The starting design was a 67-residue minibinder with two helices, set against a bacterial LytTR family transcriptional regulator.

Target sequence: MNTKQPLIFTDCGKTCCLFPYDIIYVEADNIYSRIILTDQFIRIPYPIHLMQELLPDYFLRIHRSFLVNQNFITALYPTIILLSNGLRLPVPKKKYQWLKGCFESPIAGGGLKSGMPNVPARLS

Starting binder sequence: QSEEERKALRRQFRIMKRLYKKTHRIMVKRIQKARKSGASEGEISKLKNDLKDNEKHFAGIRKALLQ

Computed backbone of the complex, before any changes:
């Protein structure tokens, strides 16, 4: 799927237009998925493995239950990742080395970008 | 312009239709497996609600993308 085109979903009869770059992570809910955004989530009837096929390659399947937008990851530890919004998600032992390879060189300074889409004008 | 926008919407619809069909197949297989395992009628009914949810979701997608 091209990352420049929005995705359209419906949730409780409402049409939701989402850009993949605004999605923080997807959480499995049995055969449904919860799409986690900054201020809300939507629940859709697609299993997370199909969400993985739909979303761009910068979504990393860190866990059977989590598909995470790499641009929101600020730190990787052996058992957890830290997201720019302060959330912590578990990392299985078998996934740590693979995920560490995604960050072969620690993104010192450069990888600490805010996950917020529009930063307010500088305060100077 | 209008023609390019309509082409993009049809492409997105084809992608969502494929996703709907794959999801539908998964949900049908879950019902079949539950029946083989002797699941109660209440359990089967809950699984059938997932099929209905998927159908409603896709109907909304069709309306949004093809209108």
């Amino acid at each position: 799927m091209n990352t420049k085109q929005p995705l359209i979903f419906t949730d409780c009869g409402k049409t939701c237009c989402l850009f993949p770059y605004d999605i923080i992570y997807v959480e499995a809910d049995n055969i449904y998925s919860r799409i986690i955004l900054t201020d809300q989530f939507i629940r859709i009837p697609y299993p997370i493995h199909l969400m993985q096929e739909l979303l761009p390659d910068y979504f990393l399947r860190i866990h059977r239950s989590f598909l995470v937008n790499q641009n929101f990851i600020t730190a990787l530890y052996p058992t957890i990742i830290l997201l720019s919004n302060g959330l912590r998600l578990p990392v299985p032992k078998k996934k740590y080395q693979w995920l560490k390879g995604c960050f072969e060189s620690p993104i010192a300074g450069g990888g600490l970008k805010s996950g917020m889409p529009n930063v307010p004008a500088r305060l100077s | 312009q209008s023609e390019e926008e309509r082409k993009a919407l049809r492409r997105q619809f084809r992608i969502m239709k494929r996703l709907y069909k794959k999801t539908h197949r998964i949900m049908v297989k879950r019902i079949q497996k539950a029946r083989k395992s002797g699941a109660s009628e209440g359990e089967i009914s809950k699984l059938k609600n997932d099929l209905k949810d998927n159908e409603k979701h896709f109907a909304g997608i069709r309306k949004a993308l093809l209108q």

All structures and binding effects described here came from computation, and none was measured. The binder's first helix laid Met16, Leu19 and Thr23 across a largely hydrophobic target surface formed by Phe9, Tyr46, Pro47 and Leu50. The second helix reached from target Ile31 and Tyr32 to the strand carrying Ile8, Phe9 and Thr10. Each step was made on the best design so far, called the baseline.

## Step 1: D50E+D53E+I61N+L65M

Binder Asp50 and Asp53 hydrogen-bonded to target Tyr32, while Ile61 and Leu65 rested against target Ile8, with Ile61 also reaching Phe9. These substitutions were predicted to reduce binding greatly, and the starting design stayed the baseline. The variant could not be placed reliably. Lengthening both aspartates may have upset their hydrogen-bond geometry, but no single cause was isolated.

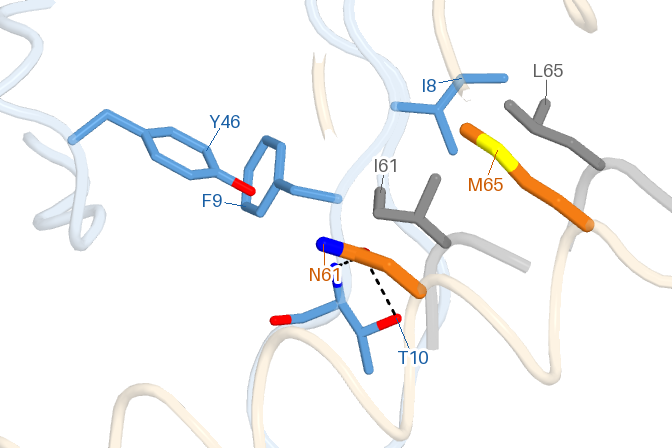
I61N and L65M near target Ile8, Phe9, Thr10 and Tyr46, with old side chains gray, new ones orange and target residues blue. In every panel, a dashed line is a polar contact in that particular model; the text follows the consensus of the predictions, so the two can differ.

## Step 2: M27R+R30Y+D53R

Binder Met27 and Arg30 lay against target Ile31, and Asp53 bonded to target Tyr32. Affinity was estimated to be far below the baseline's, and the variant was discarded. Its position on the target was uncertain. Introducing positive charges beside these nonpolar and aromatic side chains may have been costly.

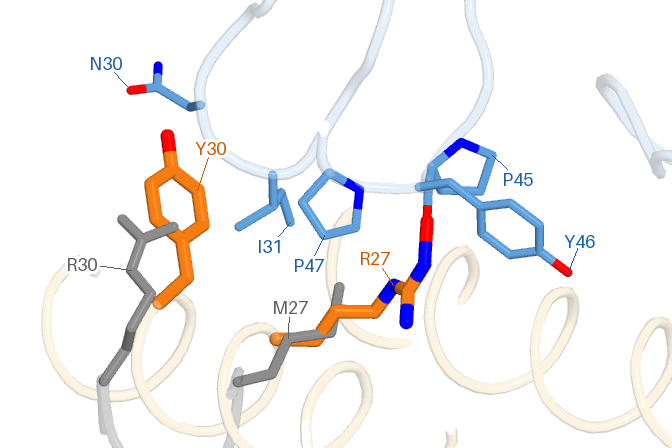
M27R and R30Y near target Asn30, Ile31 and Pro45.

## Step 3: K56R+I61N+A64V

Binder Lys56 had no steady partner, Ile61 contacted target Ile8 and Phe9, and Ala64 grazed target Ile8 and Thr15. Predicted affinity increased, and this variant became the baseline.

Asn61 kept the Phe9 contact and hydrogen-bonded to target Thr10, including its backbone. Val64 settled against target Thr15, while Arg56 only brushed Thr10. An amide suits a strand with exposed polar groups, which may explain the gain. I61N had also appeared in step 1, so its value could not be separated from the substitutions accompanying it.

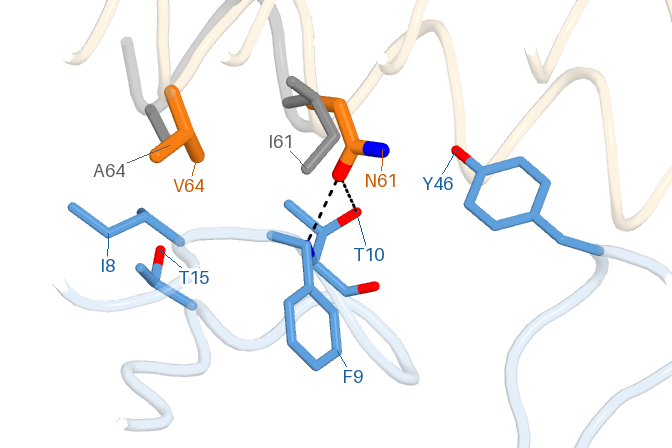
I61N and A64V beside target Ile8, Phe9, Thr10 and Thr15.

## Step 4: E5K+M27V+R56E+V64F

Binder Glu5 and Arg56 lightly touched target Gln5 and Thr10, respectively; Met27 met target Ile31, and Val64 met Thr15. The modelled effect was a large loss of binding, so the baseline stood.

Val27 retained Ile31, Lys5 and Glu56 had no steady partners, and Phe64 spread over target Ile8, Phe9, Thr10 and Thr15. Contacts from the first helix to target Gln5, Glu53 and Leu54 were lost, so the bulky ring may have shifted the binder.

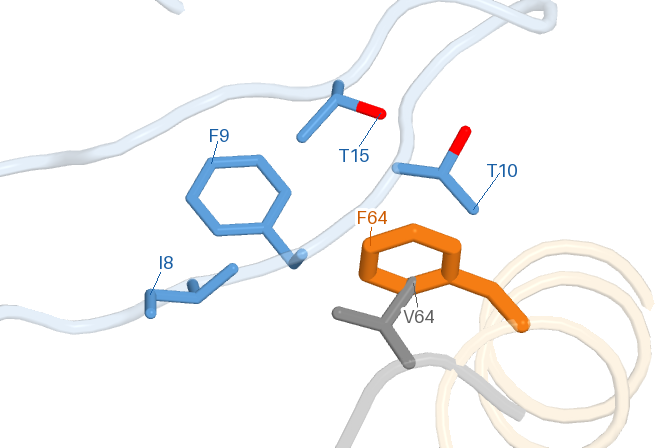
V64F beside target Ile8, Phe9, Thr10 and Thr15.

## Step 5: L19A+N61F

Binder Leu19 sat among target Tyr46, Leu50 and Glu53, and Asn61 bonded to target Thr10. Estimated affinity was much lower than the baseline's, and neither substitution was kept. Ala19 reached only Leu50, while Phe61 skimmed target Ile8 and Thr10. The loss probably reflected thinner hydrophobic packing, the missing hydrogen bonds, or both.

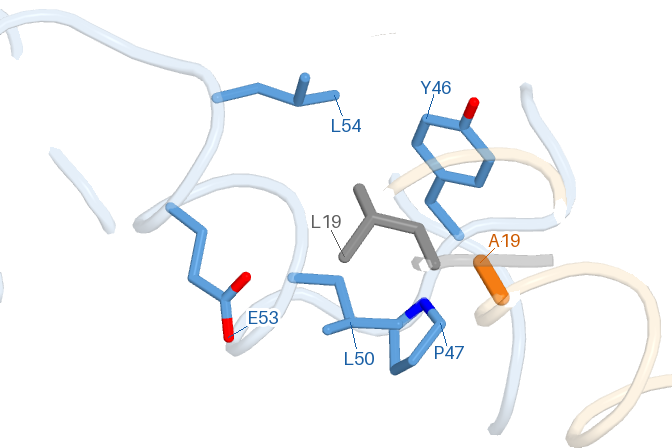
L19A among target Tyr46, Leu50, Glu53 and Leu54.

## Step 6: Q12I+Y20K+M27F

Binder Gln12 hydrogen-bonded to the backbone of target Pro6 and Ile8, Tyr20 grazed target Tyr46, and Met27 covered target Ile31. Computed affinity fell sharply, and the variant was set aside. No dependable binding arrangement emerged. An isoleucine side chain cannot reproduce glutamine's hydrogen bonds, which was one plausible cause.

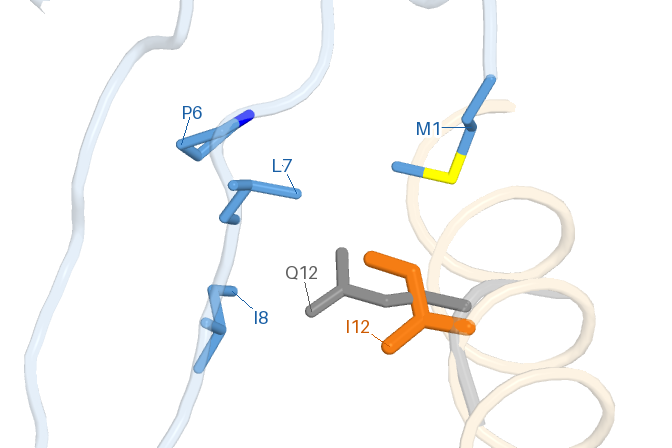
Q12I, overlaid on the earlier design's pose, near target Met1, Pro6, Leu7 and Ile8.

## Step 7: E5Q+I15T+D50P

Binder Glu5 brushed target Gln5, Ile15 contacted target Met1 and Leu54, and Asp50 touched target Ile31 and bonded to Tyr32. The combination was expected to reduce binding and was not adopted.

Binder Gln5 had no steady contact, and Thr15 kept only target Leu54. Pro50 still touched Ile31 and Tyr32 but lacked the hydrogen bond, and binder Asn61 lost a bond to target Thr10. Proline also disrupts helices, which may have contributed.

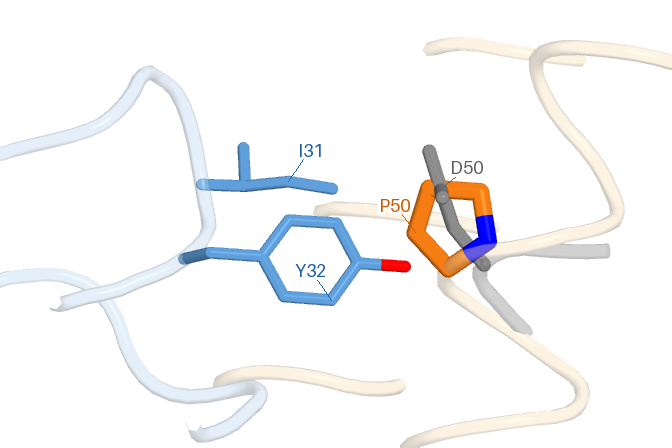
D50P beside target Ile31 and Tyr32.

## Step 8: R11G+R18H+Y20F+N54L

Binder Arg11 had no steady partner, and Arg18 formed a salt bridge with target Glu53. Binder Tyr20 and Asn54 skirted target Tyr46, with Asn54 also near Pro45. Affinity was estimated to be lower than the baseline's, so none was carried forward.

Binder Leu54 made firmer contact with Pro45 and Tyr46, and Phe20 remained marginal, but His18 did not maintain the salt bridge. That loss, or a helix loosened by Gly11, may have outweighed the added packing.

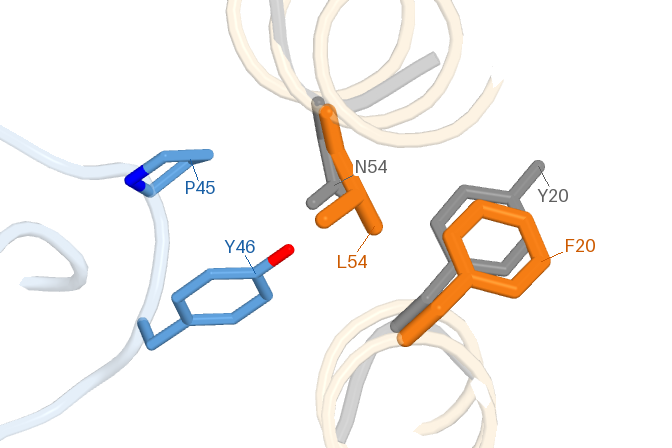
N54L and Y20F near target Pro45 and Tyr46.

## Step 9: I15F+R18L

Binder Ile15 lay against target Met1 and Leu54, and Arg18 paired with target Glu53. Predicted affinity decreased greatly, leaving the baseline unchanged.

Phe15 contacted target Leu7 and Leu54, Leu18 found no steady partner, and binder Gln12 lost its bond to the target Ile8 backbone. As in step 8, the salt bridge seemed to matter, though the larger ring may also have displaced its neighbors.

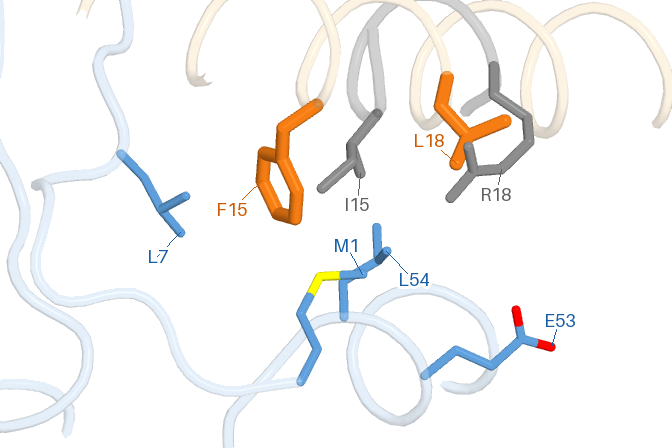
I15F and R18L near target Met1, Leu7, Glu53 and Leu54.

## Step 10: L9M+K22H+R30Q

Binder Leu9 grazed target Ile8, Lys22 lay along target Leu50 and formed a salt bridge with Glu53, and Arg30 met target Ile31. These substitutions were modelled to weaken binding severely and were dropped. The variant's placement was unresolved. Histidine is shorter than lysine and mostly neutral, so it may have been unable to supply both packing and charge.

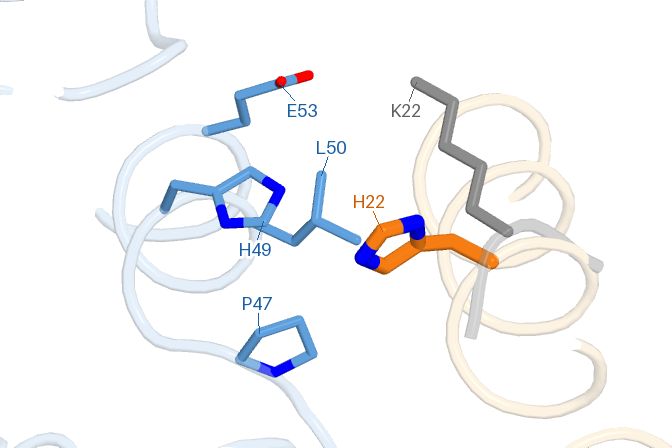
K22H near target His49, Leu50 and Glu53.

## Step 11: L9N+V28K+N54L+H57F

Binder Leu9 brushed target Ile8, Val28 had no steady contact, and Asn54 skirted target Pro45 and Tyr46. Binder His57 sat among target Phe9, Ile44, Pro45 and Tyr46, hydrogen-bonding to Tyr46 and the Thr10 backbone. Estimated affinity was higher than the baseline's, and this variant replaced it.

Phe57 occupied the same site without those hydrogen bonds, and binder Leu54 rested on Pro45 and Tyr46. Asn9 and Lys28 added no contacts. The target seemed to favor nonpolar coverage of this patch, although no substitution was isolated and N54L had not been enough in step 8.

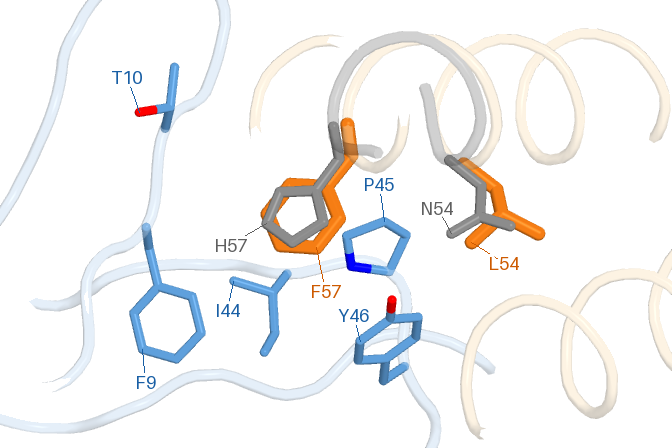
H57F and N54L against target Phe9, Ile44, Pro45 and Tyr46.

## Step 12: Q12E+L19I+V64I

Binder Gln12 touched target Leu7 and bonded to the Ile8 backbone, Leu19 contacted target Tyr46, Leu50 and Glu53, and Val64 now met target Thr10. Computed affinity dropped steeply, and the baseline was retained.

Glu12 lost the backbone bond and touched target Leu54. Ile19 shifted to target Pro47, His49 and Leu50, while Ile64 contacted target Ile8, Thr10 and Thr15. Glutamate lacks glutamine's hydrogen-bond donor, so the first helix may have slipped for want of that anchor.

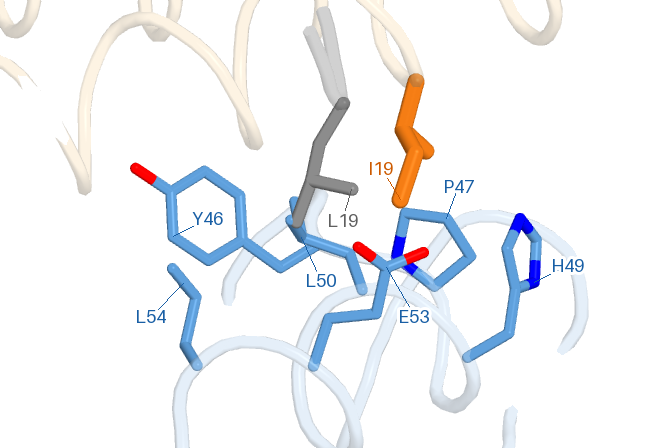
L19I near target Tyr46, Pro47, His49 and Leu50.

## Step 13: L19I+L54S

Binder Leu19 and Leu54 both contacted target Tyr46, with Leu19 also meeting target Leu50 and Glu53, and binder Leu54 meeting Pro45. The predicted effect was weaker binding, so the pair was not kept.

Ile19 preserved the same partners, whereas Ser54 only grazed Pro45, and binder Thr23 lost Tyr46. Uncovering that aromatic ring was the likelier cause, though isoleucine's different branching could also have mattered.

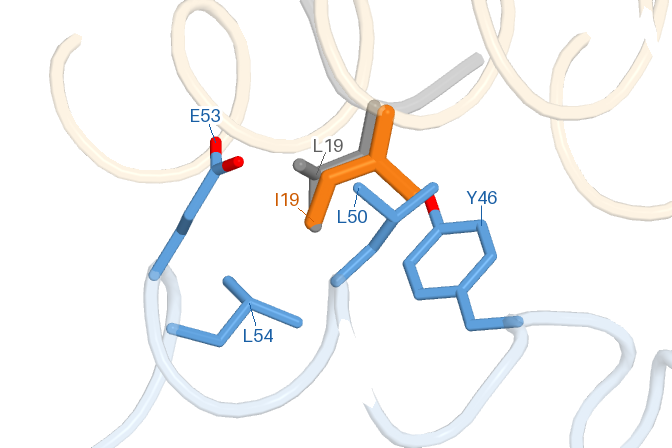
L19I among target Tyr46, Leu50, Glu53 and Leu54.

## Step 14: M16R+F57M

Binder Met16 and Phe57 both lay against target Phe9 and Tyr46, and Phe57 also reached target Ile44 and Pro45. Affinity was estimated to be far lower than the baseline's, and the variant was discarded. It had no well-defined position on the target. Burying a charge and removing a ring could each have disrupted this hydrophobic center.

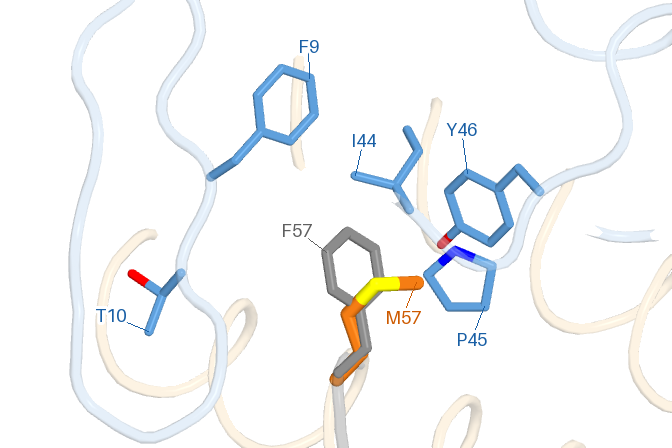
F57M, overlaid on the earlier design's pose, near target Phe9, Ile44, Pro45 and Tyr46.

## Step 15: L19I+S45A+L54S

Binder Leu19 contacted target Tyr46, Leu50 and Glu53, binder Leu54 covered target Pro45 and Tyr46, and binder Ser45 had no steady partner. Modelled affinity decreased, and the baseline stood. The contacts changed as in step 13, with Ser54 leaving Tyr46. Ala45 stayed clear of the target and apparently could not compensate.

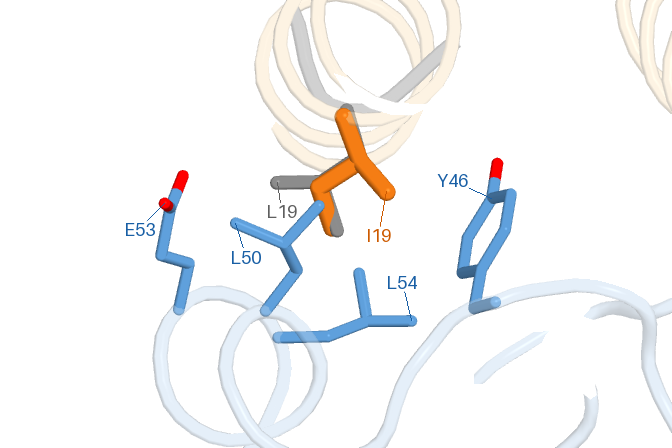
L19I beside target Tyr46, Leu50, Glu53 and Leu54.

## Step 16: A8M+R30P+L54I+F57W

Binder Ala8 touched target Gln5, and Arg30 contacted target Ile31 and hydrogen-bonded to Asn30. Binder Leu54 and Phe57 shared target Pro45 and Tyr46. The substitutions were expected to cut binding heavily and were not adopted. The complex could not be modelled with confidence. Proline may have distorted the first helix, or tryptophan may have overfilled the central site.

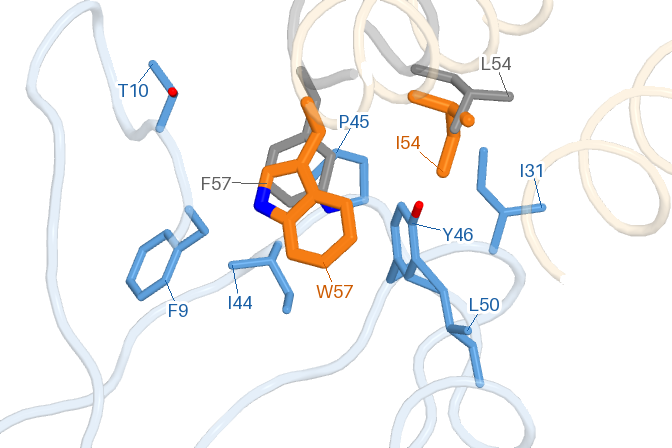
F57W and L54I near target Phe9, Ile44, Pro45 and Tyr46.

## Step 17: K22F+R30P+V64F+L65Y

Binder Lys22 engaged target Leu50 and Glu53, Arg30 engaged target Asn30 and Ile31, and Val64 and Leu65 met target Thr10 and Ile8, respectively. Estimated affinity was well below the baseline's, and the variant was set aside.

Phe22 kept Leu50 without the salt bridge, and Pro30 had no steady contact. Phe64 moved to target Pro6 and Ile8, while Tyr65 touched target Gln5 and bonded to the Pro6 backbone. Binder Gln12 lost its backbone bond. The new contacts appeared to come at the expense of established anchors.

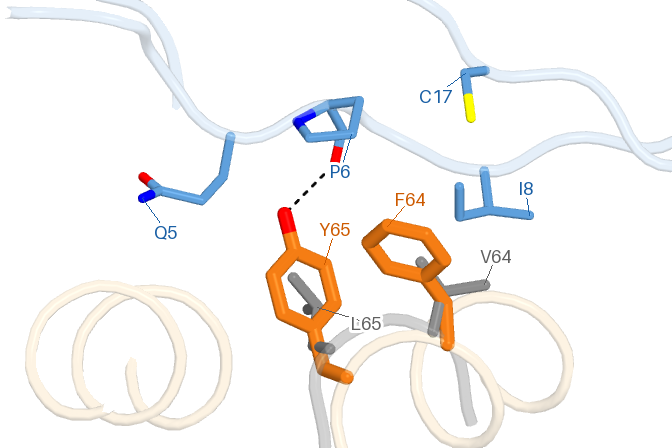
V64F and L65Y near target Gln5, Pro6 and Ile8, with the old binder overlaid on the new pose.

## Step 18: F58H+G60D

Binder Phe58 lightly touched target Tyr46, and Gly60 lightly touched target Thr10. Predicted affinity increased, and the variant became the baseline.

His58 had no steady partner, Asp60 only brushed target Thr10 and Cys12, and binder Met16 and Thr23 each lost an interaction with Tyr46. The contacts did not explain the gain. Replacing glycine may have steadied the helix.

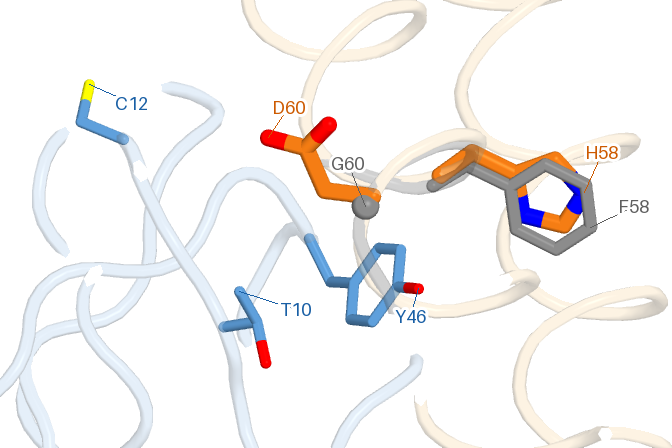
G60D and F58H near target Thr10, Cys12 and Tyr46.

## What the predictions favored

The step 18 variant was the best overall, with a confidently modelled interface and much stronger predicted binding than the start. It carried L9N+V28K+N54L+K56R+H57F+F58H+G60D+I61N+A64V.

Final binder sequence: QSEEERKANRRQFRIMKRLYKKTHRIMKKRIQKARKSGASEGEISKLKNDLKDLERFHADNRKVLLQ

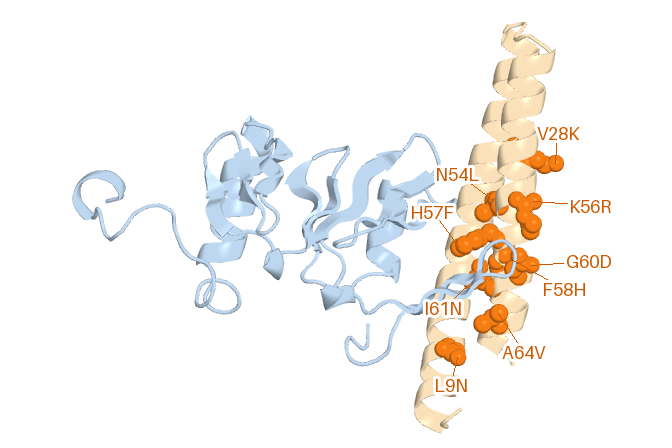
The final complex, with the target pale blue, the binder pale orange and side chains that differ from the start as orange spheres.

The predictions favored a hydrophobic center. Binder Met16, Leu19, Leu54 and Phe57 together covered target Phe9, Ile44, Pro45, Tyr46 and Leu50, a surface that appeared to suit medium-sized nonpolar side chains and a phenyl ring at binder position 57.

Around that center, they favored specific polar partners. Binder Gln12 and Asn61 offered amides to the backbone of target Ile8 and Thr10, and Arg18 and Lys22 offered long, positive side chains to target Glu53. At the far end, binder Met27, Arg30, Asp50 and Asp53 held target Asn30, Ile31 and Tyr32 through packing and hydrogen bonds.

Because substitutions came in groups, these preferences remained inferences. The predictions disfavored variants that shrank or charged the central side chains, removed the amides or salt bridges, put proline into a helix, or placed a bulky ring at binder position 64, even when that ring touched more of the target.